# Side-chain substitutions in a minibinder against an alphaproteobacterial DNA-binding protein

The surface that the binder covers is a largely hydrophobic patch of helices and adjoining loops, with a few polar and charged side chains among them. It belongs to a DNA-binding protein from Alphaproteobacteria, and the sequence used may represent a single domain. All structures and outcomes described here are computed predictions, and none comes from an experiment.

Target sequence: MQDWRAIVGKNIRRIRQQRRMTQEKLAFESELDLTYIGGIERGRRNPSLLAMARIAEALSVPLVKLLAD

Starting 94-residue minibinder: DDDEDEDEFSFEKFLIVFSALTSIVRAARNGEDWKEGVDEILEKAEKLDNRGLRRFLIRKLRRLKGKKDPDEVIEFFENLSIDDFVRELKAALQ

Backbone model:
């Protein structure tokens, strides 16, 4: 059983932390709300494909990195 | 390449479709020729061995090709969530 919200959120948090980025910086670089970013990382939001593309760009990773289990 | 079951949802099938579609939104956001990108991906999609995956991706690409401007493309991806995408892909593979 896969929970894609949890998978995506965990990967975003991991990669963001590897980049030494705060959630605030990620929100700024992706042009998304800070609360939305936090909710996505905790697996509590259902992000759109557009939101995921913006986050991947802000983290300088291919989108597939957000989806890898 | 059909890993073990053509009709079964898999991470690989998810990534193929998801990556293809998001490359189009990137082009639209950057003011690039996203319609040419759609045509290039359509050509590759028709070569997919898995019928359900091929049909699903082609259906999404045709809807995008019918859009008139980049804002409509961006709105399409704003309205397509990960939960909805997974549900639709699973249905197409059954």
């Amino acid at each position: 059983m896969q929970d894609w919200r949890a998978i995506v959120g965990k990967n975003i948090r991991r990669i963001r932390q590897q980049r030494r980025m705060t959630q605030e910086k990620l929100a700024f670089e992706s042009e998304l709300d800070l609360t939305y970013i936090g909710g996505i990382e905790r697996g509590r939001r259902n992000p759109s494909l557009l939101a995921m593309a913006r986050i991947a760009e802000a983290l300088s990773v291919p989108l597939v990195k957000l989806l890898a289990d | 390449d059909d890993d073990e079951d053509e009709d079964e949802f898999s991470f690989e099938k998810f990534l193929i479709v998801f990556s293809a579609l998001t490359s189009i939104v990137r082009a639209a956001r950057n003011g690039e020729d996203w319609k040419e990108g759609v045509d290039e991906i359509l050509e590759k999609a028709e070569k997919l061995d898995n019928r359900g995956l091929r049909r699903f991706l082609i259906r999404k690409l045709r809807r995008l090709k019918g859009k008139k401007d980049p804002d409509e493309v961006i709105e399409f991806f704003e309205n397509l969530s990960i939960d909805d995408f997974v549900r639709e892909l699973k249905a197409a593979l059954q």

Each round alters the working design, the best binder found up to that point, and is compared with it. All substitutions are in the binder.

## Round 1: L15M

When L15M is introduced, predicted binding holds steady. In helix 2, leucine and methionine both pack against the target's Val64 and Leu67, suggesting that either nonpolar shape suits this spot. Leu15 stays.

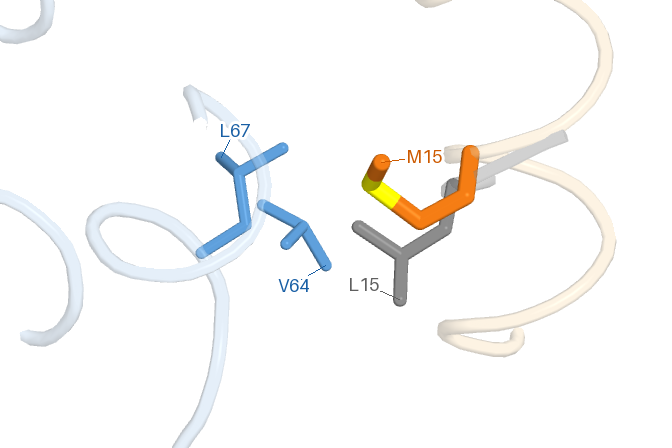
L15M beside target Val64 and Leu67, with the old side chain gray, the new one orange and target residues blue. These views use one predicted model apiece and draw its polar contacts as dashes; the description keeps to bonds found in a majority of the models.

## Round 2: S19Y

For this binder, S19Y is predicted to hinder binding. Ser19, in helix 2, only grazes the target's Val64, and the tyrosine variant has no reliable docked arrangement. The ring may need more room than is available, so serine is kept.

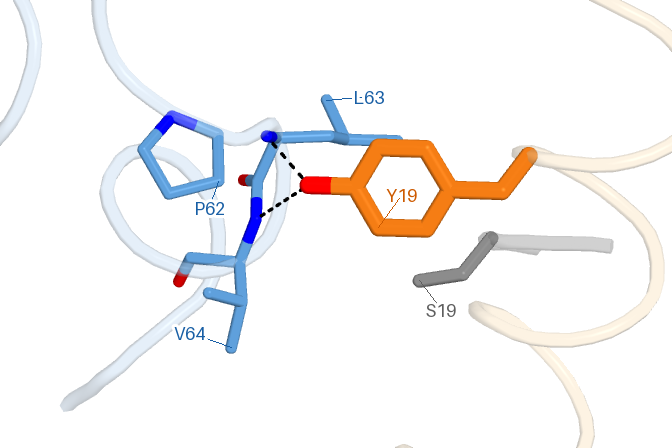
S19Y with target Pro62, Leu63 and Val64.

## Round 3: F77I and L80I

In the variant carrying F77I and L80I, modelled recognition of the target is poorer. Phe77 in helix 5 and Leu80 in the following loop both pack on the target's Leu49, and Leu80 also forms a main-chain hydrogen bond with it. The variant cannot be placed with confidence. Branching close to the backbone may disturb this fit, but neither isoleucine can be singled out, and both are discarded.

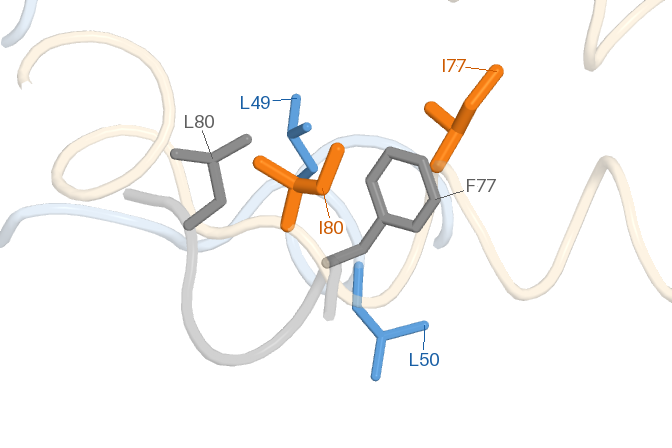
F77I and L80I near target Leu49 and Leu50.

## Round 4: D83L

With D83L in place, computed binding declines. Asp83, in helix 6, forms a salt bridge with the target's Arg5 and a backbone hydrogen bond with its Asn46. Leucine cannot pair with a charge, which may be why the variant finds no dependable binding mode. Aspartate remains.

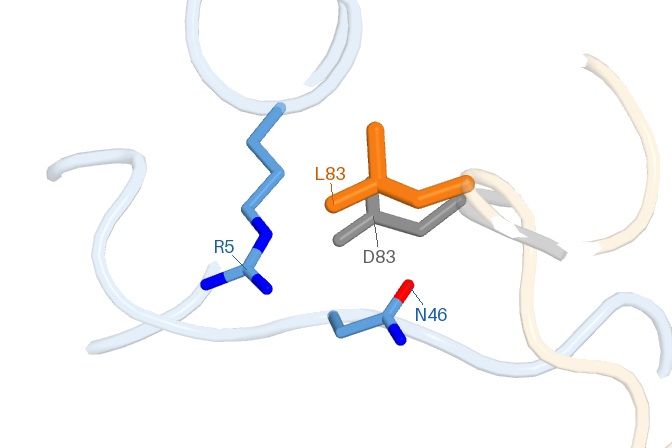
D83L, laid onto the earlier design's pose, with target Arg5 and Asn46.

## Round 5: F77Y

F77Y is expected to hinder binding. Phe77 rests against the target's Leu49, whereas the tyrosine variant's position on the target is uncertain. A hydroxyl is plausibly costly in such nonpolar surroundings, and the substitution is not adopted.

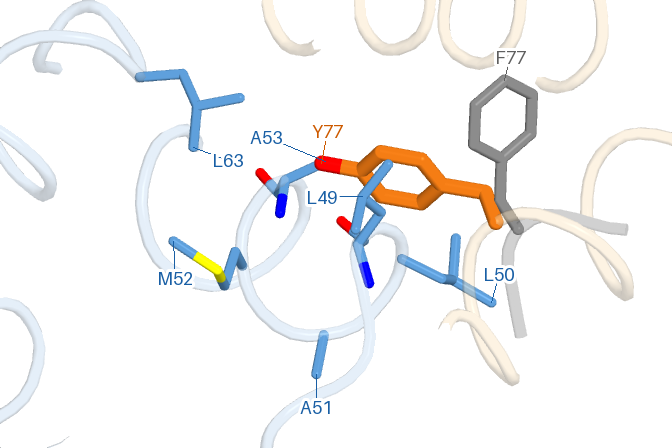
F77Y, laid onto the earlier design's pose, near target Leu49, Leu50 and Met52.

## Round 6: I82L

In the I82L variant, predicted recognition is far better. Ile82, in helix 6, packs on the target's Trp4, Pro47 and Met52, while its backbone hydrogen-bonds to Asn46 and Pro47. Leucine preserves all of this and also reaches the target's Arg5 and Val8. The two residues are isomers, so the gain probably comes from shape: branching one carbon farther out seems to fill the pocket more fully. Leu82 enters the working design.

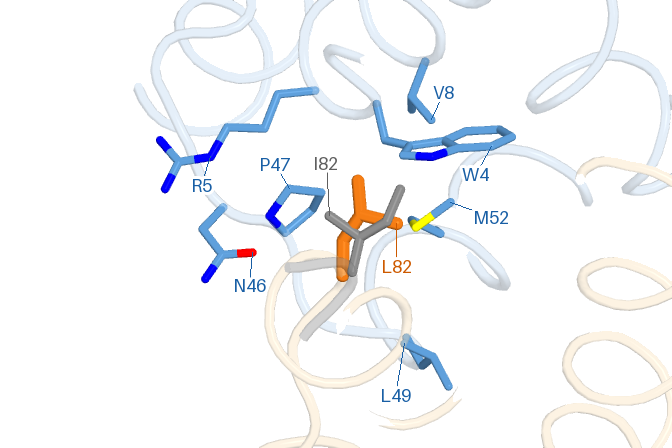
I82L among target Trp4, Arg5, Val8, Asn46, Pro47 and Met52.

## Round 7: D83E

When D83E is introduced, modelled binding declines. Glutamate retains the salt bridge to the target's Arg5 and the contacts with Asn46, and adds packing on Arg5. However, binder Leu15 loses target Leu67, and binder Leu82 loses its backbone hydrogen bond to Asn46. Together with D83L, this suggests that both charge and length matter here. Asp83 is retained.

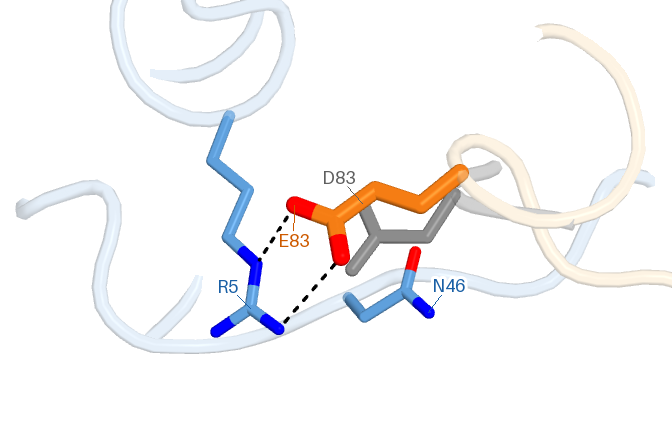
D83E with target Arg5 and Asn46.

## Round 8: V25I

For this binder, V25I is predicted to help binding. Val25, in helix 2, makes only marginal contact with the target's Leu50, while isoleucine packs on Leu49. The extra carbon appears to close a gap between nonpolar surfaces, and Ile25 is carried forward.

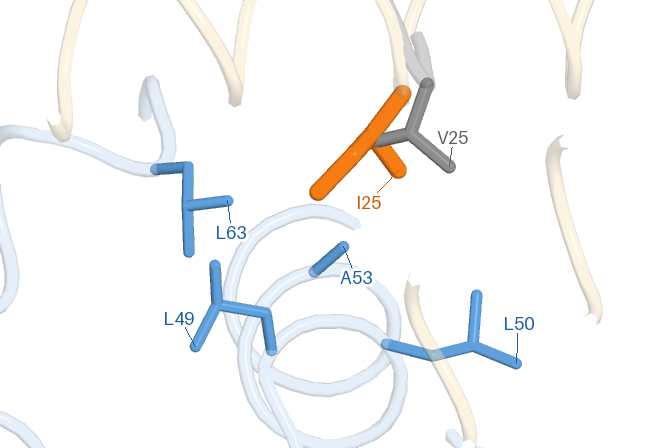
V25I, with the old binder laid onto the new pose, near target Leu49 and Leu50.

## Round 9: L82W

In the L82W variant, computed recognition is far poorer. Leu82 sits among the target's Trp4, Arg5, Val8, Pro47 and Met52, and with tryptophan no trustworthy complex emerges. The indole is probably too large for this pocket, so leucine stays.

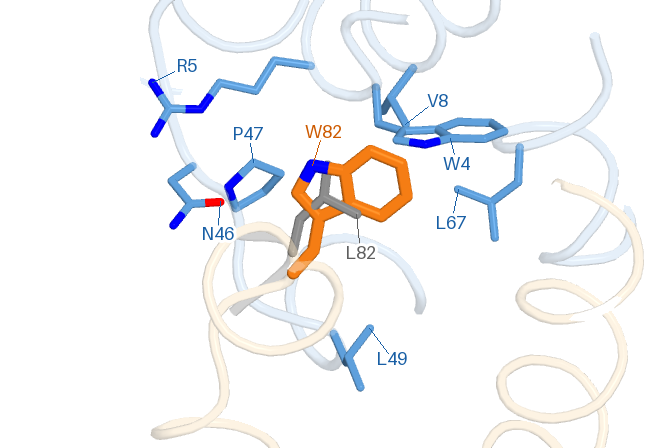
L82W with target Trp4, Arg5, Val8 and Pro47.

## Round 10: L82Y

On introducing L82Y, predicted binding falls sharply. Leucine's close fit in the same pocket again gives way to an uncertain placement. Tyrosine is smaller than tryptophan but also flat and rigid, which suggests that the site prefers a compact aliphatic group. Leu82 is kept.

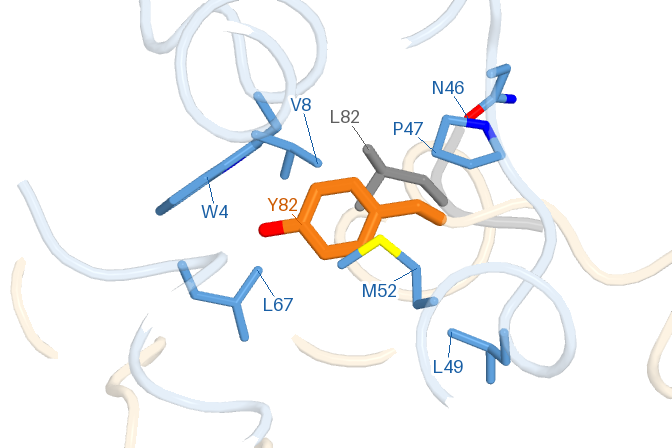
L82Y with target Trp4, Val8, Pro47 and Met52.

## Round 11: F77Y

In the present working design, F77Y is predicted to hinder binding severely. Tyrosine still packs on the target's Leu49, but the main-chain hydrogen bond that Phe77 now makes with target Leu50 disappears, as does binder Ile25's contact with Leu49. The hydroxyl may force a small shift that loosens neighbouring interactions. Phe77 remains.

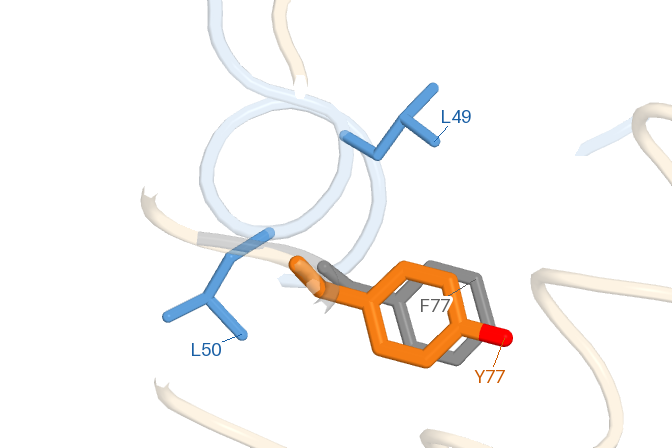
F77Y beside target Leu49 and Leu50.

## Round 12: I25L and F85L

In the variant combining I25L and F85L, modelled recognition is better. Residue 25 moves its packing from the target's Leu49 to Leu50, while Leu85, in helix 6, settles against Leu49, which Phe85 scarcely reached. Binder Phe77 gains a main-chain hydrogen bond with Leu49, although binder Leu82 loses its backbone bond to target Asn46. The pair may cover the two target leucines more effectively, but their contributions cannot be separated. Both are adopted.

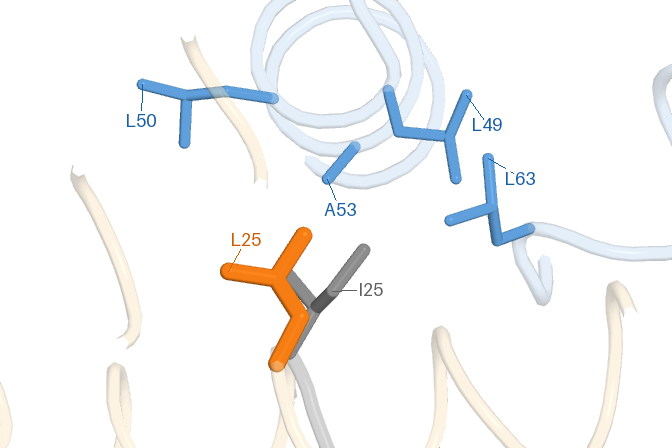
I25L with target Leu49, Leu50, Ala53 and Leu63.

## Round 13: F14W and F18M

When F14W and F18M are introduced together, predicted binding improves. Both lie in helix 2. Trp14 packs on the target's Trp4 and Leu67, as phenylalanine did. Met18 keeps the target's Leu49, Leu63 and Leu67 but gives up Met52 and Val64.

Nearby, binder Phe11 trades target Trp4 for Val64 and Ala68, and binder Leu21 gains contact with target Leu49 as binder Leu80 stops packing on it. A larger ring beside a more flexible chain may let the helix seat differently. Both substitutions join the working design.

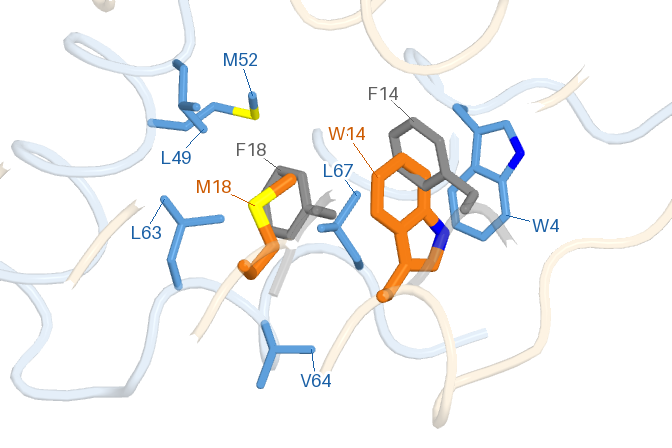
F14W and F18M with target Trp4, Leu49, Met52, Leu63, Val64 and Leu67.

## Round 14: M18F

The reversion M18F is expected to hinder binding. Phenylalanine touches the same target residues as methionine, Leu49, Leu63 and Leu67, so the contacts do not explain the decline. Methionine is preferred when the binder has Trp14, perhaps for its flexibility, and it is retained.

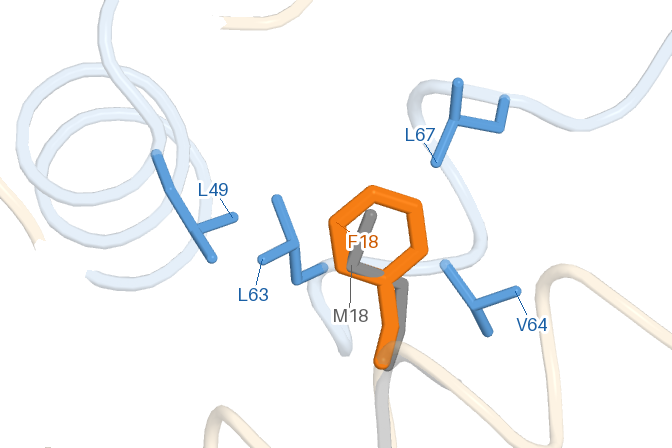
M18F near target Leu49, Leu63, Val64 and Leu67.

## Round 15: T22E

In the T22E variant, predicted recognition is intact. Like Thr22 in helix 2, glutamate packs on the target's Leu63. It adds a hydrogen bond to that residue's backbone, and binder Met18 gains contact with target Val64. The cost of drawing a carboxylate out of water may offset these gains, and threonine stays.

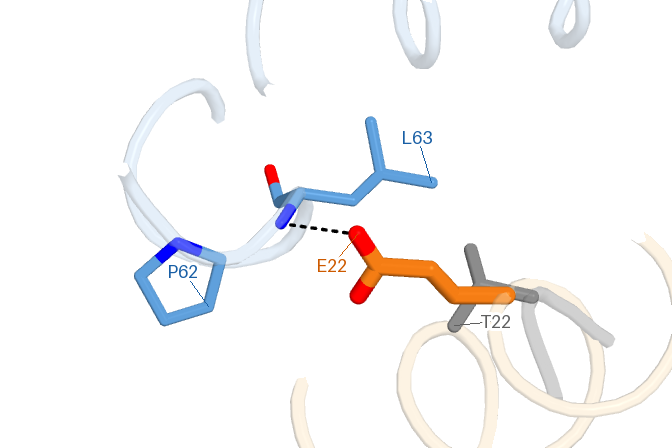
T22E with target Pro62 and Leu63.

## Round 16: R62E

With R62E introduced, computed binding holds steady. Neither arginine nor glutamate at this helix 4 position contacts the target consistently, which probably explains why reversing the charge matters little. Arg62 is kept.

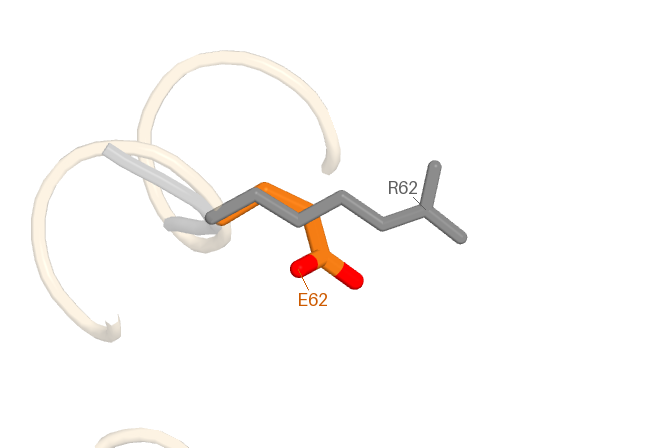
R62E, with no target residue close enough to be drawn.

## Round 17: D69S

For this binder, D69S is predicted to be binding-neutral. This loop position makes no persistent target contact as either aspartate or serine, so removing its charge leaves the interface much as it was. The working design is unchanged.

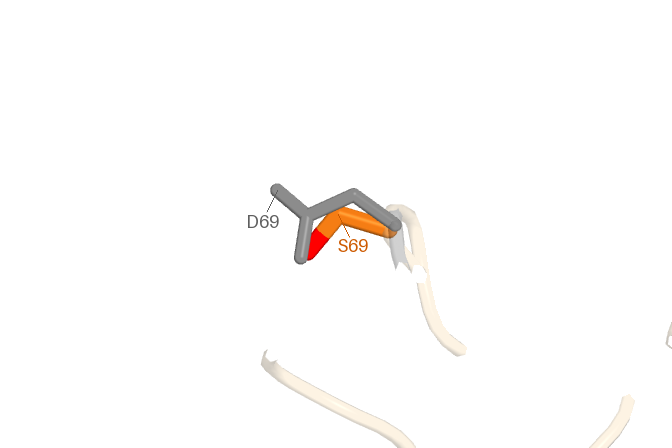
D69S, with no target residue near enough to show.

## Round 18: M18F and R29M

In the variant with M18F and R29M, modelled recognition is poorer. Phe18 again shares methionine's packing partners. Arg29, in helix 2, forms a salt bridge with the target's Glu57 while lying near the like charge of its Arg54, and Met29 engages neither. Since M18F alone is already unfavorable, the effect of R29M remains unresolved. Neither is kept.

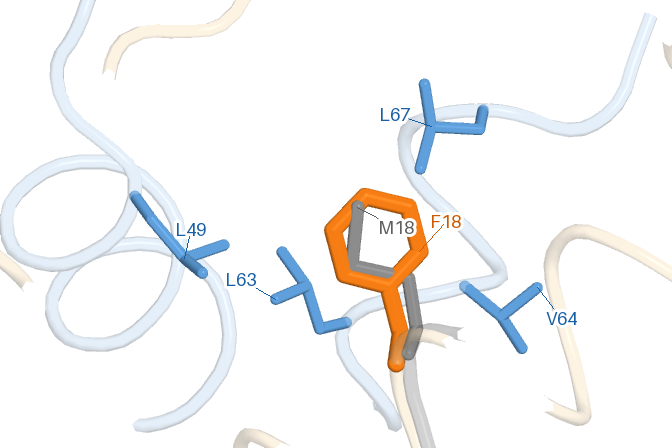
M18F with target Leu49, Leu63, Val64 and Leu67.

## Round 19: V86M

When V86M is introduced, predicted binding declines steeply. Both side chains pack from helix 6 onto the target's Trp4. With methionine, however, binder Leu82 loses target Arg5, binder Asp83 loses a hydrogen bond to target Asn46, and binder Phe11 shifts from target Val64 to Leu67. The longer chain may push helix 6 out of position. Val86 remains.

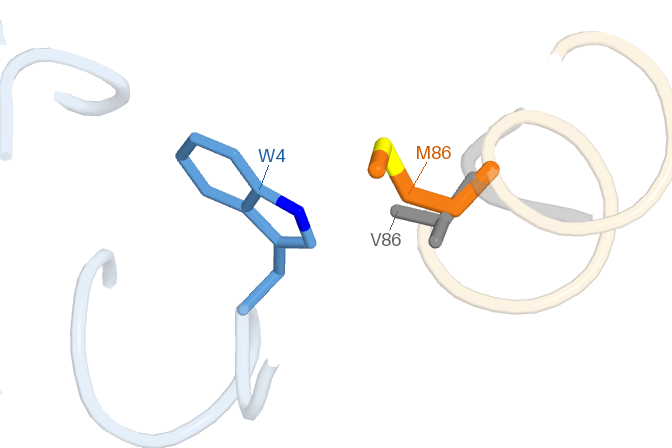
V86M against target Trp4.

## The final design

The best design overall is the one from round 13, which differs from the start by F14W, F18M, V25L, I82L and F85L. Its predicted binding is far better than that of the starting design, and its interface is modelled with confidence.

Final sequence: DDDEDEDEFSFEKWLIVMSALTSILRAARNGEDWKEGVDEILEKAEKLDNRGLRRFLIRKLRRLKGKKDPDEVIEFFENLSLDDLVRELKAALQ

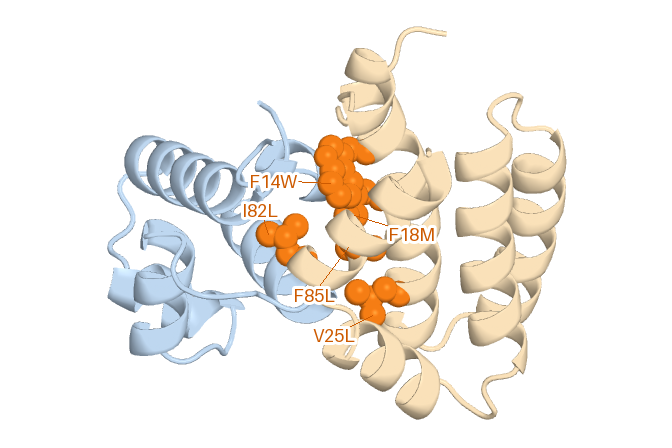
The whole final complex, with the target pale blue, the binder pale orange and the side chains that differ from the start as orange spheres.

## What this target wants from a binder

The predictions favor closely fitted nonpolar side chains. The clearest preference is for leucine at binder position 82, in the pocket formed by the target's Trp4, Arg5, Val8, Pro47 and Met52, with a compact valine at 86 against Trp4. Around target Leu49 and Leu50, they favor phenylalanine at 77 and leucines at 25 and 85, the latter tested only as a pair. Along target Leu63, Val64 and Leu67, they favor methionine at 18 in company with tryptophan at 14, and accept leucine or methionine at 15.

Polar contacts complete the modelled interface. The binder's main chain at 77, 80 and 82 bonds to the target's stretch from Asn46 to Leu50, and a short, acidic aspartate at 83 serves target Arg5 and Asn46. Binder position 22 tolerates glutamate, and the substitutions tried at 62 and 69 make little difference.

The predictions argue against tryptophan or tyrosine at 82, tyrosine at 19 or 77, paired isoleucines at 77 and 80, leucine or glutamate at 83, methionine at 86, and phenylalanine at 18 alongside Trp14. On this surface, they favor matching the shape of each site over simply adding bulk.